# Minibinder design against a Mucorales peptidase inhibitor I78 family protein

The target was a peptidase inhibitor I78 family protein from Mucorales.

Target sequence: MNPIRVGLMQPGKQQQDDCDGWRDKLVGKTIVGDEAVTSLPAGSFVRTKDLPKLHRVLGSNSMMTMDYRPDRLNIHIDDDKKVKGVNYG

Starting binder sequence: SLFERYLRKFYYYLRRLYEYYPDLSGDQLEEGFNNGSVIVKGKIIRFKHKKARRYYRKLKYYERKLKALQ

A model of the two together, with the target as the first chain:
């Protein structure tokens, strides 16, 4: 058994608090590229550089995989690239 | 939100499956549950744990719920 996976497969209070923090920051915001010019209001978007080091952005076609990485933040977006939810896994 | 609730359930059951089969890929998990076994590095891993089968059924249930919300 991979020791890193064992240590991270049982989410603790700290990881749940970290996930809640990211949810508060990201849900409802639009993800834009680091260099993209946007007309979106301040506070309504986030840039890729503001996301956790280990992350992935998932649209409707991406969320059906069965791979599991407990230290990766999954950032689920709608068709307008607006964040609708986050989870570690 | 309902999406986030179903998402938490899906990943809860996925994590529980990896407690039974920690060294399998996602594709190998799917193959094992669909066929009853999977061959990994020439060895047969049989999928005979009743509780793991139940977690897989729950996982697929929440997968369907999530797809329906999209």
């Amino acid at each position: 058994m991979n020791p890193i996976r064992v240590g991270l497969m049982q989410p603790g209070k700290q990881q749940q608090d970290d996930c809640d923090g990211w949810r508060d920051k990201l849900v409802g915001k639009t993800i834009v590229g680091d260099e993209a010019v946007t007309s979106l209001p301040a506070g309504s978007f986030v840039r890729t550089k503001d996301l956790p080091k280990l992350h992935r952005v998932l649209g409707s076609n991406s969320m059906m995989t069965m791979d599991y990485r407990p230290d990766r933040l999954n950032i689920h977006i709608d068709d307008d690239k607006k964040v609708k939810g986050v989870n570690y896994g | 939100s309902l999406f986030e609730r179903y998402l938490r359930k899906f990943y809860y059951y996925l994590r529980r499956l990896y407690e039974y089969y920690p060294d399998l890929s996602g594709d190998q998990l799917e193959e094992g549950f669909n066929n009853g076994s999977v061959i990994v590095k020439g060895k047969i891993i049989r999928f005979k744990h009743k509780k793991a089968r139940r977690y897989y059924r729950k996982l697929k249930y929440y997968e369907r719920k999530l797809k329906a919300l999209q």

All structures and binding outcomes here were computed predictions, not laboratory measurements.

## 1. Y18->M and Q70->E

In the starting binder, the first baseline, Y18 on helix 1 lay against target M9 and Y68 and hydrogen-bonded to the backbone of target M66. The C-terminal Q70 touched target S60. With Y18->M and Q70->E installed, the mutant was predicted to be an inferior binder, and neither swap was kept.

E70 still touched target S60, but M18 only grazed target M66, and other contacts fell away, including binder R15 with target P11. Losing the tyrosine's ring and hydrogen bond was the likelier cause, although the swaps were not separated.

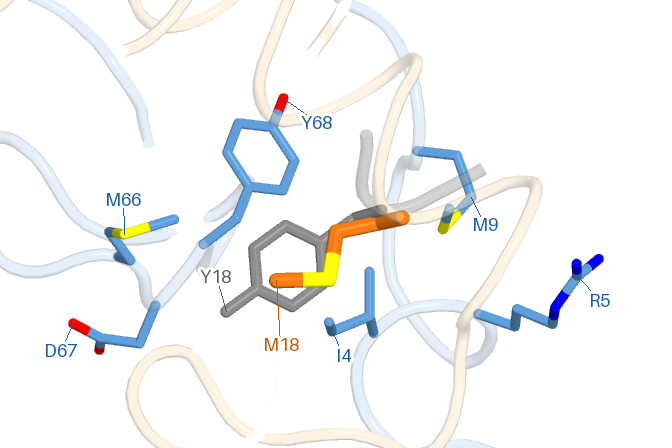
Y18->M near target M9, M66 and Y68, with the old side chain in gray, the new one in orange and target residues in blue. In every panel, a dashed line is a polar contact in that particular model; the description keeps to bonds found in a majority of the models.

## 2. S25->L

Binder S25 sat in a loop and had no stable contact with the target. The S25->L swap left predicted affinity essentially unaltered, and the baseline stood.

Leucine found no partner either, so its hydrophobic surface probably had nothing to bury against. Hydrogen bonds from binder R15 to the target M9 backbone and from the binder P22 backbone to target R5 disappeared at no evident cost.

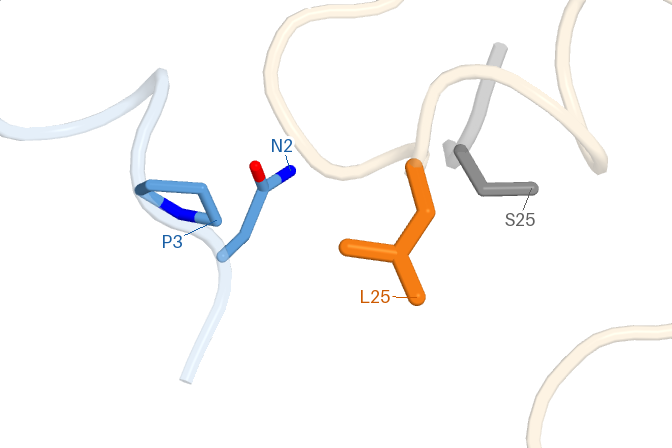
S25->L, shown with target N2 and P3.

## 3. F3->E and Y11->D

On binder helix 1, F3 rested on target H76 and K84, while Y11 hydrogen-bonded to target R56 and contacted Y68, N87 and G89. For the mutant carrying F3->E and Y11->D, modelled association was strongly disfavored relative to the baseline, and both swaps were dropped.

The binder could no longer be placed reliably on the target. Short carboxylates presumably could not replace the packing of aromatic rings, even near basic target residues. Either swap, or both, could have been responsible.

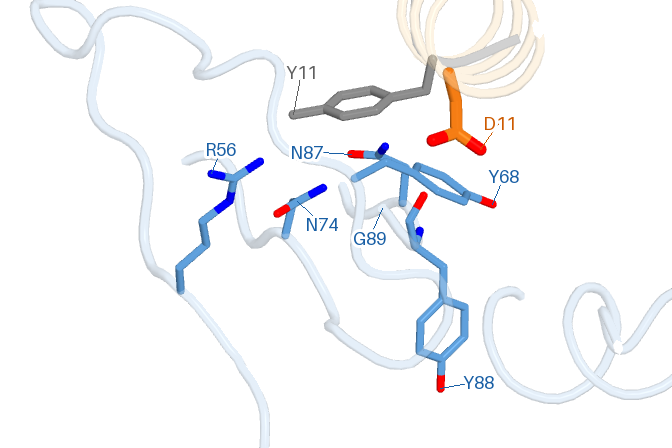
Y11->D among target R56, Y68, N87 and G89.

## 4. L7->E

Binder L7, on helix 1 between F3 and Y11, lay against target strand residues H76 and N87. With L7->E, the mutant ended up binding far worse in the prediction and was discarded.

No dependable bound arrangement emerged. Pressing a charge against these strands would likely strip it of water without adequate compensation.

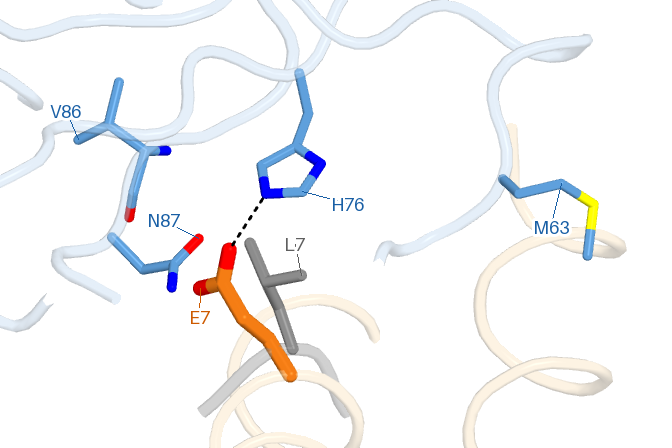
L7->E beside target H76, V86 and N87.

## 5. L14->V

Further along binder helix 1, L14 touched target loop residues M66 and Y68. With L14->V in place, the mutant was computed to be a poorer binder, so leucine stayed.

Valine reached the same target residues, and only the hydrogen bond between binder P22 and target R5 was lost, so the contacts explained little. A shorter, beta-branched side chain may have filled the space less well and suited the helix less.

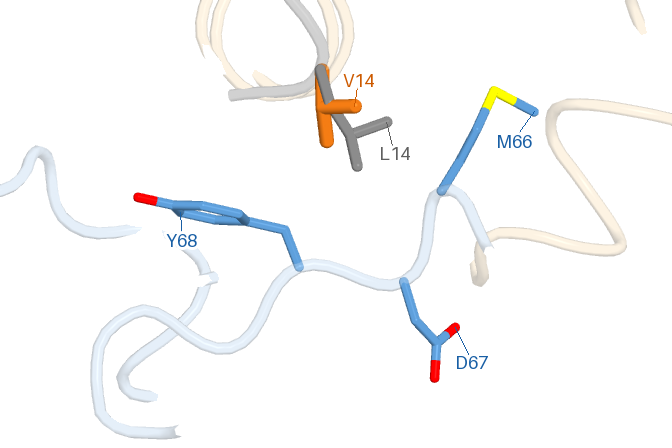
L14->V next to target M66, D67 and Y68.

## 6. L66->D

Binder L66, on helix 3, only brushed target M63 and M64. The L66->D swap made no clear difference to predicted affinity and was not adopted.

Aspartate settled against target M63, while binder E4 lost touch with target G85. This position probably lay at the rim of the interface, where a charge could stay hydrated.

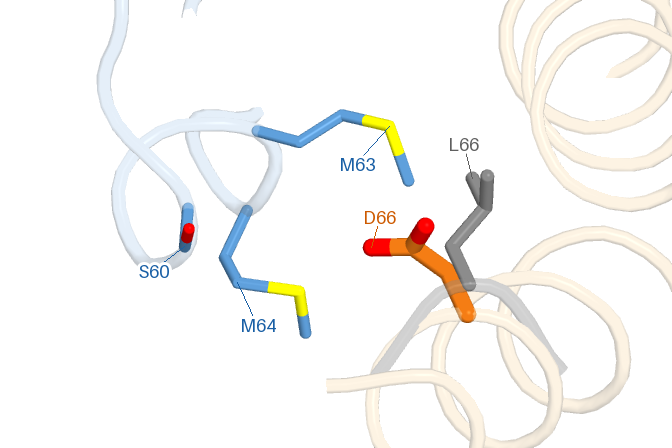
L66->D near target S60, M63 and M64.

## 7. L7->Y

This swap returned to binder L7, the helix 1 leucine resting on target H76 and N87. For the mutant carrying L7->Y, predicted association was on par with the baseline, which was retained.

Tyrosine kept those partners, added target G85 and V86, and hydrogen-bonded to the V86 backbone. Meanwhile, binder E4 left target G85 and binder P22 lost its bond to target R5. The site apparently accepted a larger uncharged residue without net benefit.

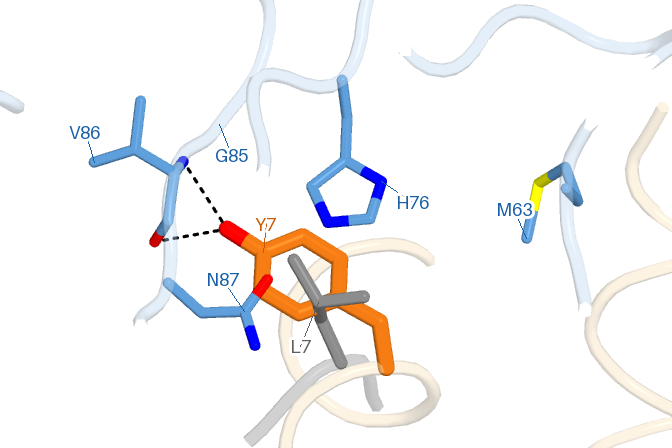
L7->Y with target H76, G85, V86 and N87.

## 8. E63->W

Binder E63, on helix 3, made glancing contact with target M64. After E63->W, modelled binding ended up much worse, and the swap was rejected.

The complex was too uncertain for new contacts to be read. One plausible explanation was that the bulky indole did not fit between helix 3 and the target loop.

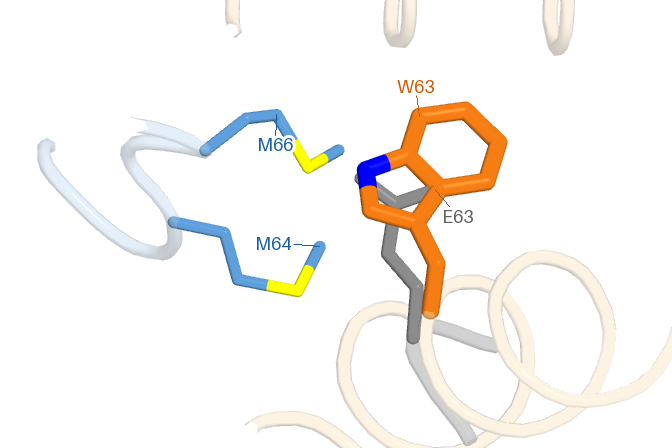
E63->W beside target M64 and M66.

## 9. F33->L

Binder F33, on helix 2, had no lasting contact with the target. With F33->L installed, the mutant was predicted to be a superior binder and became the baseline.

Leucine just reached target M66, while binder R15 lost its contacts with target M9 and binder P22 its hydrogen bond to target R5. These changes did not account for the gain. The smaller side chain may have let the helices settle better around target M66.

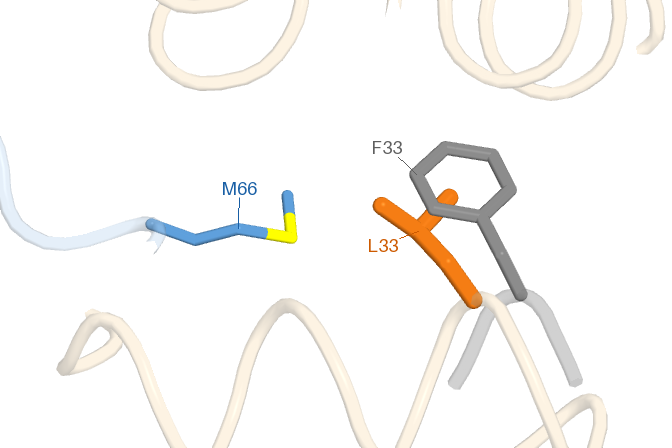
F33->L, shown with target M66.

## 10. F47->V and E63->Q

Binder F47 lay in a loop without a steady target partner, and E63 on helix 3 now rested against target M64. Together, F47->V and E63->Q increased predicted affinity, and both joined F33->L in the baseline.

Q63 kept the contact with target M64 and added a hydrogen bond to its backbone, while V47 remained unengaged. Removing a charge beside the methionine may have helped, but neither swap was tried alone, so the credit could not be assigned.

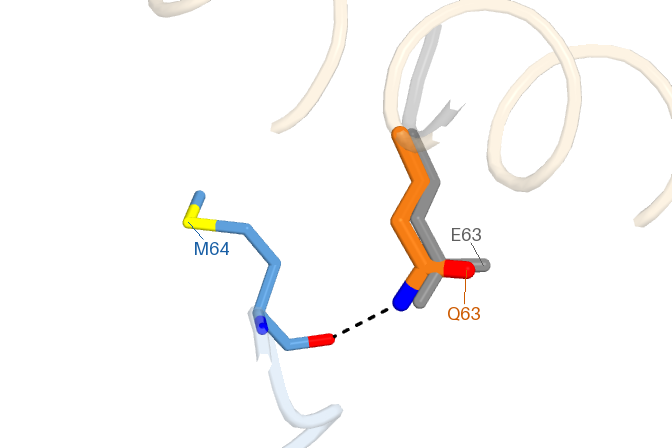
E63->Q next to target M64.

## 11. L14->N and P22->D

Binder L14 on helix 1 contacted target M66 and Y68. In the following loop, P22 touched target R5 and made a backbone hydrogen bond to target N2. For the mutant carrying L14->N and P22->D, computed association was heavily disfavored, and the baseline was unchanged.

N14 kept its neighbors and even hydrogen-bonded to the target M66 backbone. D22 disengaged, however, and the salt bridge between binder D23 and target R5 broke. A polar group in a hydrophobic site, a loosened loop, or both could have caused the drop.

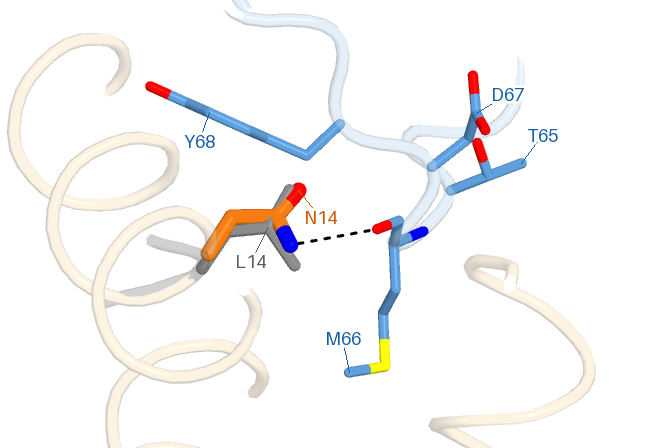
L14->N alongside target T65, M66, D67 and Y68.

## 12. Y56->W

Binder Y56, on helix 3, was among the side chains surrounding target M66. As for Y56->W, the mutant ended up with worse predicted binding and was set aside.

Tryptophan still met target M66, so the contacts offered no explanation. The larger ring may have fitted less comfortably around the methionine.

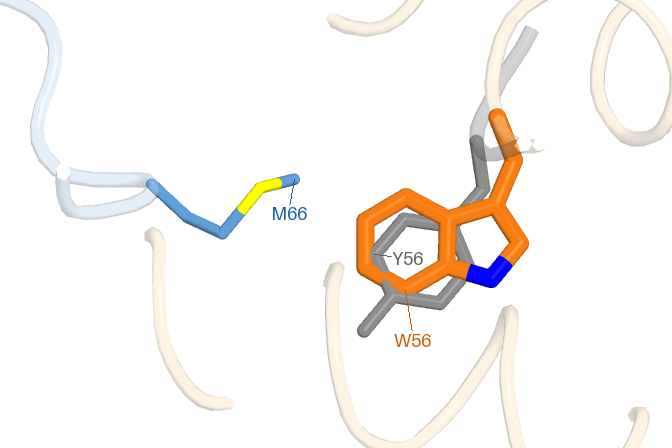
Y56->W beside target M66.

## 13. Q28->E

Binder Q28, on helix 2, did not consistently touch the target. With Q28->E installed, the mutant was modelled as a roughly equivalent binder and was not carried forward.

Glutamate also stayed off the interface, where its charge was probably accommodated by solvent.

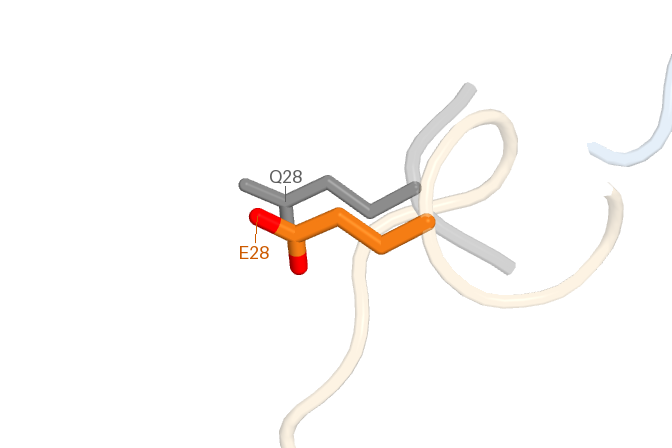
Q28->E, with no target residue close enough to be drawn.

## 14. H49->S

Binder H49 occupied a loop and made no stable target contact. The H49->S swap did not appreciably alter expected affinity, and histidine was retained.

Serine made no steady contact either, suggesting that this side chain contributed little to recognition.

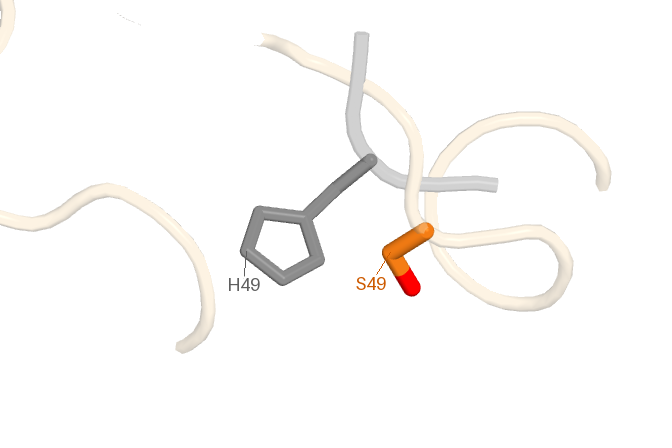
H49->S, with no target residue near enough to appear.

## 15. Y18->Q and G26->P

Binder Y18 on helix 1 now lay against target I4, L8 and Y68, still hydrogen-bonded to the target M66 backbone. Binder G26, on helix 2, skimmed target M66 and D67. For the mutant carrying Y18->Q and G26->P, predicted association was far less favorable than the baseline's, and both swaps were dropped.

Q18 retained only target Y68, P26 pressed against target M66 and D67, and binder D23 lost its salt bridge to target R5. As in mutant 1, losing the ring and its hydrogen bond was a plausible cause, though proline could also have crowded the target loop.

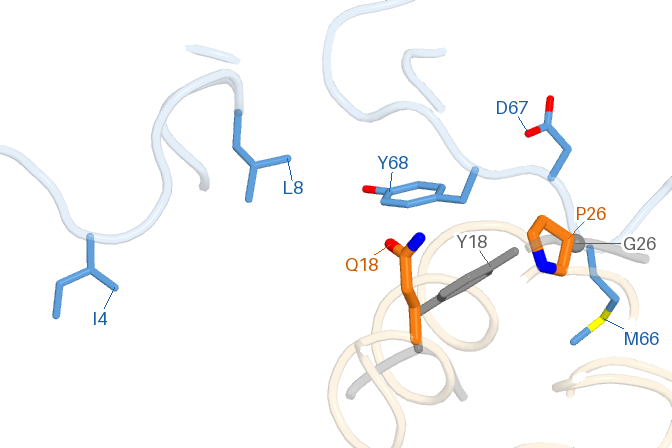
Y18->Q and G26->P with target I4, L8, M66, D67 and Y68.

## 16. Q63->L

Binder Q63, on helix 3, touched target M64 and hydrogen-bonded to its backbone. With Q63->L, the mutant was predicted to bind about as well as before, and glutamine stayed.

Leucine kept the packing without the hydrogen bond, so that bond appeared dispensable. Taken with the glutamate and tryptophan variants, this suggested that a medium-sized, uncharged side chain suited the position.

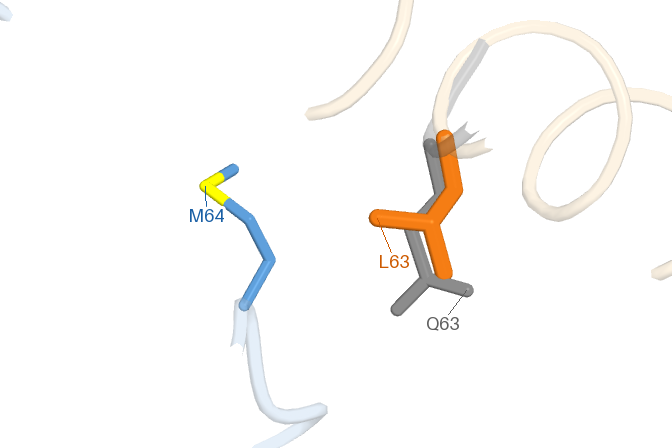
Q63->L near target M64.

## 17. Y18->H

Binder Y18, with its helix 1 ring against target I4, L8 and Y68 and its hydrogen bond to the target M66 backbone, was next changed alone. With Y18->H installed, the mutant was computed to be a better binder and became the baseline.

Histidine kept the hydrogen bond and target Y68 but gave up I4 and L8. Contacts shifted along the helix: binder L7 gained target G85 and V86 as binder E4 left G85, and binder Y11 gained target N74 while losing R56 and Y68. A smaller ring that could still donate the bond may have let helix 1 seat better.

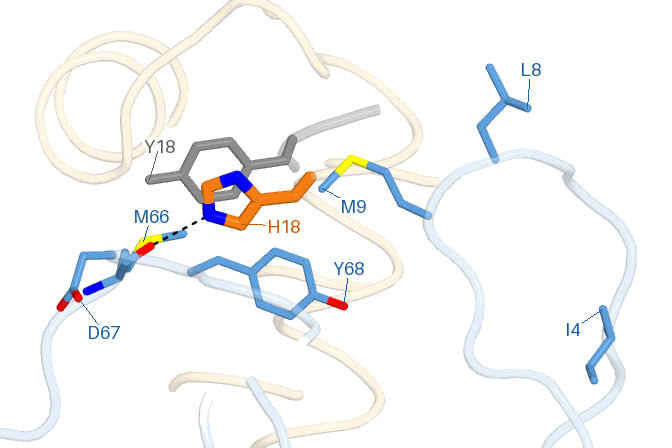
Y18->H among target I4, L8, M66 and Y68.

## 18. R8->N

Binder R8, on helix 1, sat close to another positive charge, target R23. The R8->N swap left modelled affinity about the same and was not kept.

Asparagine removed the like-charge pairing and hydrogen-bonded to target N87. Binder L17 also reached target M66, while binder L7 lost target V86. The repulsion may have been mild, or the gains and losses may have cancelled.

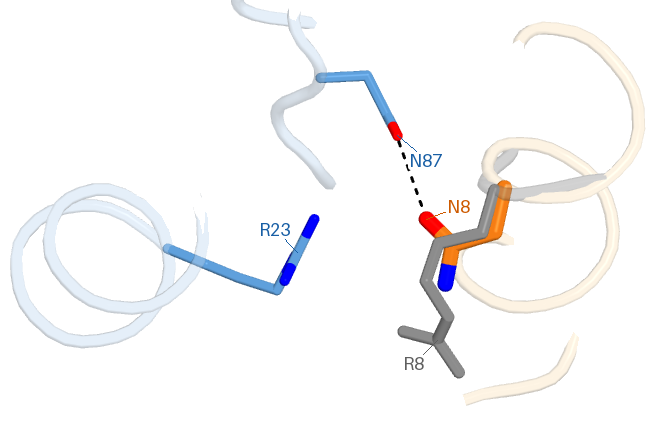
R8->N with target R23 and N87.

## 19. E4->D and L7->Y

On binder helix 1, E4 touched target V27, and L7 lay against target H76, G85 and V86. For the mutant carrying E4->D and L7->Y, predicted association was disfavored relative to the baseline, and neither swap was adopted.

D4 had no steady partner. Y7 hydrogen-bonded to target H76 and contacted M64, H76 and N87, while binder Y11 left target N74 and H76 and regained its bond to R56. Y7 may have displaced Y11, but L7->Y alone had been neutral on an earlier baseline, so the shortened residue 4 could also have been responsible.

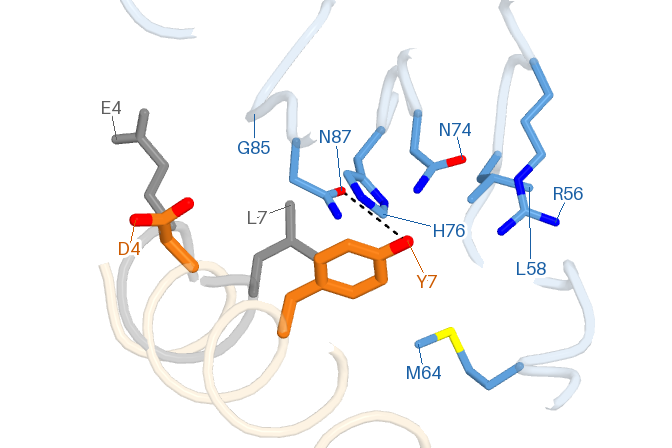
L7->Y and E4->D with target R56, M64, N74, H76 and N87.

## Final design

The best design was mutant 17, which carried Y18->H, F33->L, F47->V and E63->Q. It was predicted to bind far better than the starting binder, with a confidently modelled interface.

Final binder sequence: SLFERYLRKFYYYLRRLHEYYPDLSGDQLEEGLNNGSVIVKGKIIRVKHKKARRYYRKLKYYQRKLKALQ

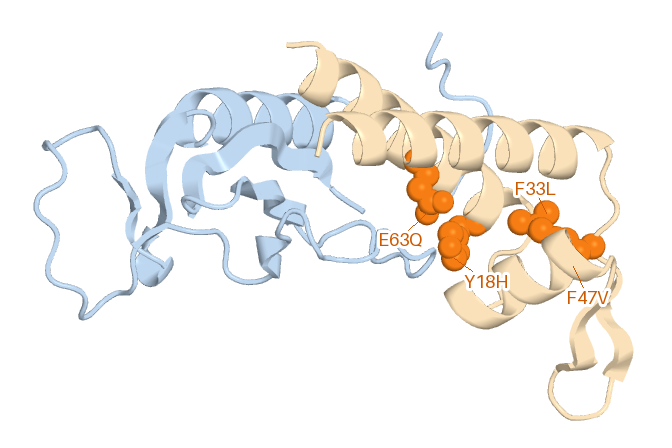
The final complex, with the target in pale blue, the binder in pale orange and side chains that differ from the start as orange spheres.

## What the predictions favored for this target

The predictions favored a helix 1 face of aromatic and hydrophobic residues across the target's strands: binder F3 on target H76 and K84, L7 on H76, G85 and V86, and Y11 on N74, H76 and N87. Acidic swaps at position 7, or at 3 and 11 together, were strongly disfavored. Tyrosine at 7 brought no gain.

They also favored enclosing target M66 with binder L14, L29, E30, Y56 and L59. Size appeared to matter here, with leucine preferred to valine at 14, tyrosine to tryptophan at 56, and leucine to phenylalanine at nearby 33. Binder position 18 did best with a ring able to contact target Y68 and hydrogen-bond to the M66 backbone, histidine ahead of tyrosine. Mutants with methionine or glutamine at 18, or asparagine at 14, fared worse, although each carried a second swap.

Beside target M64, binder position 63 was suited by glutamine or leucine, while tryptophan was strongly disfavored. Swaps at binder positions 8, 25, 28, 49 and 66 made little difference, and an added hydrogen bond was no guarantee of better predicted binding.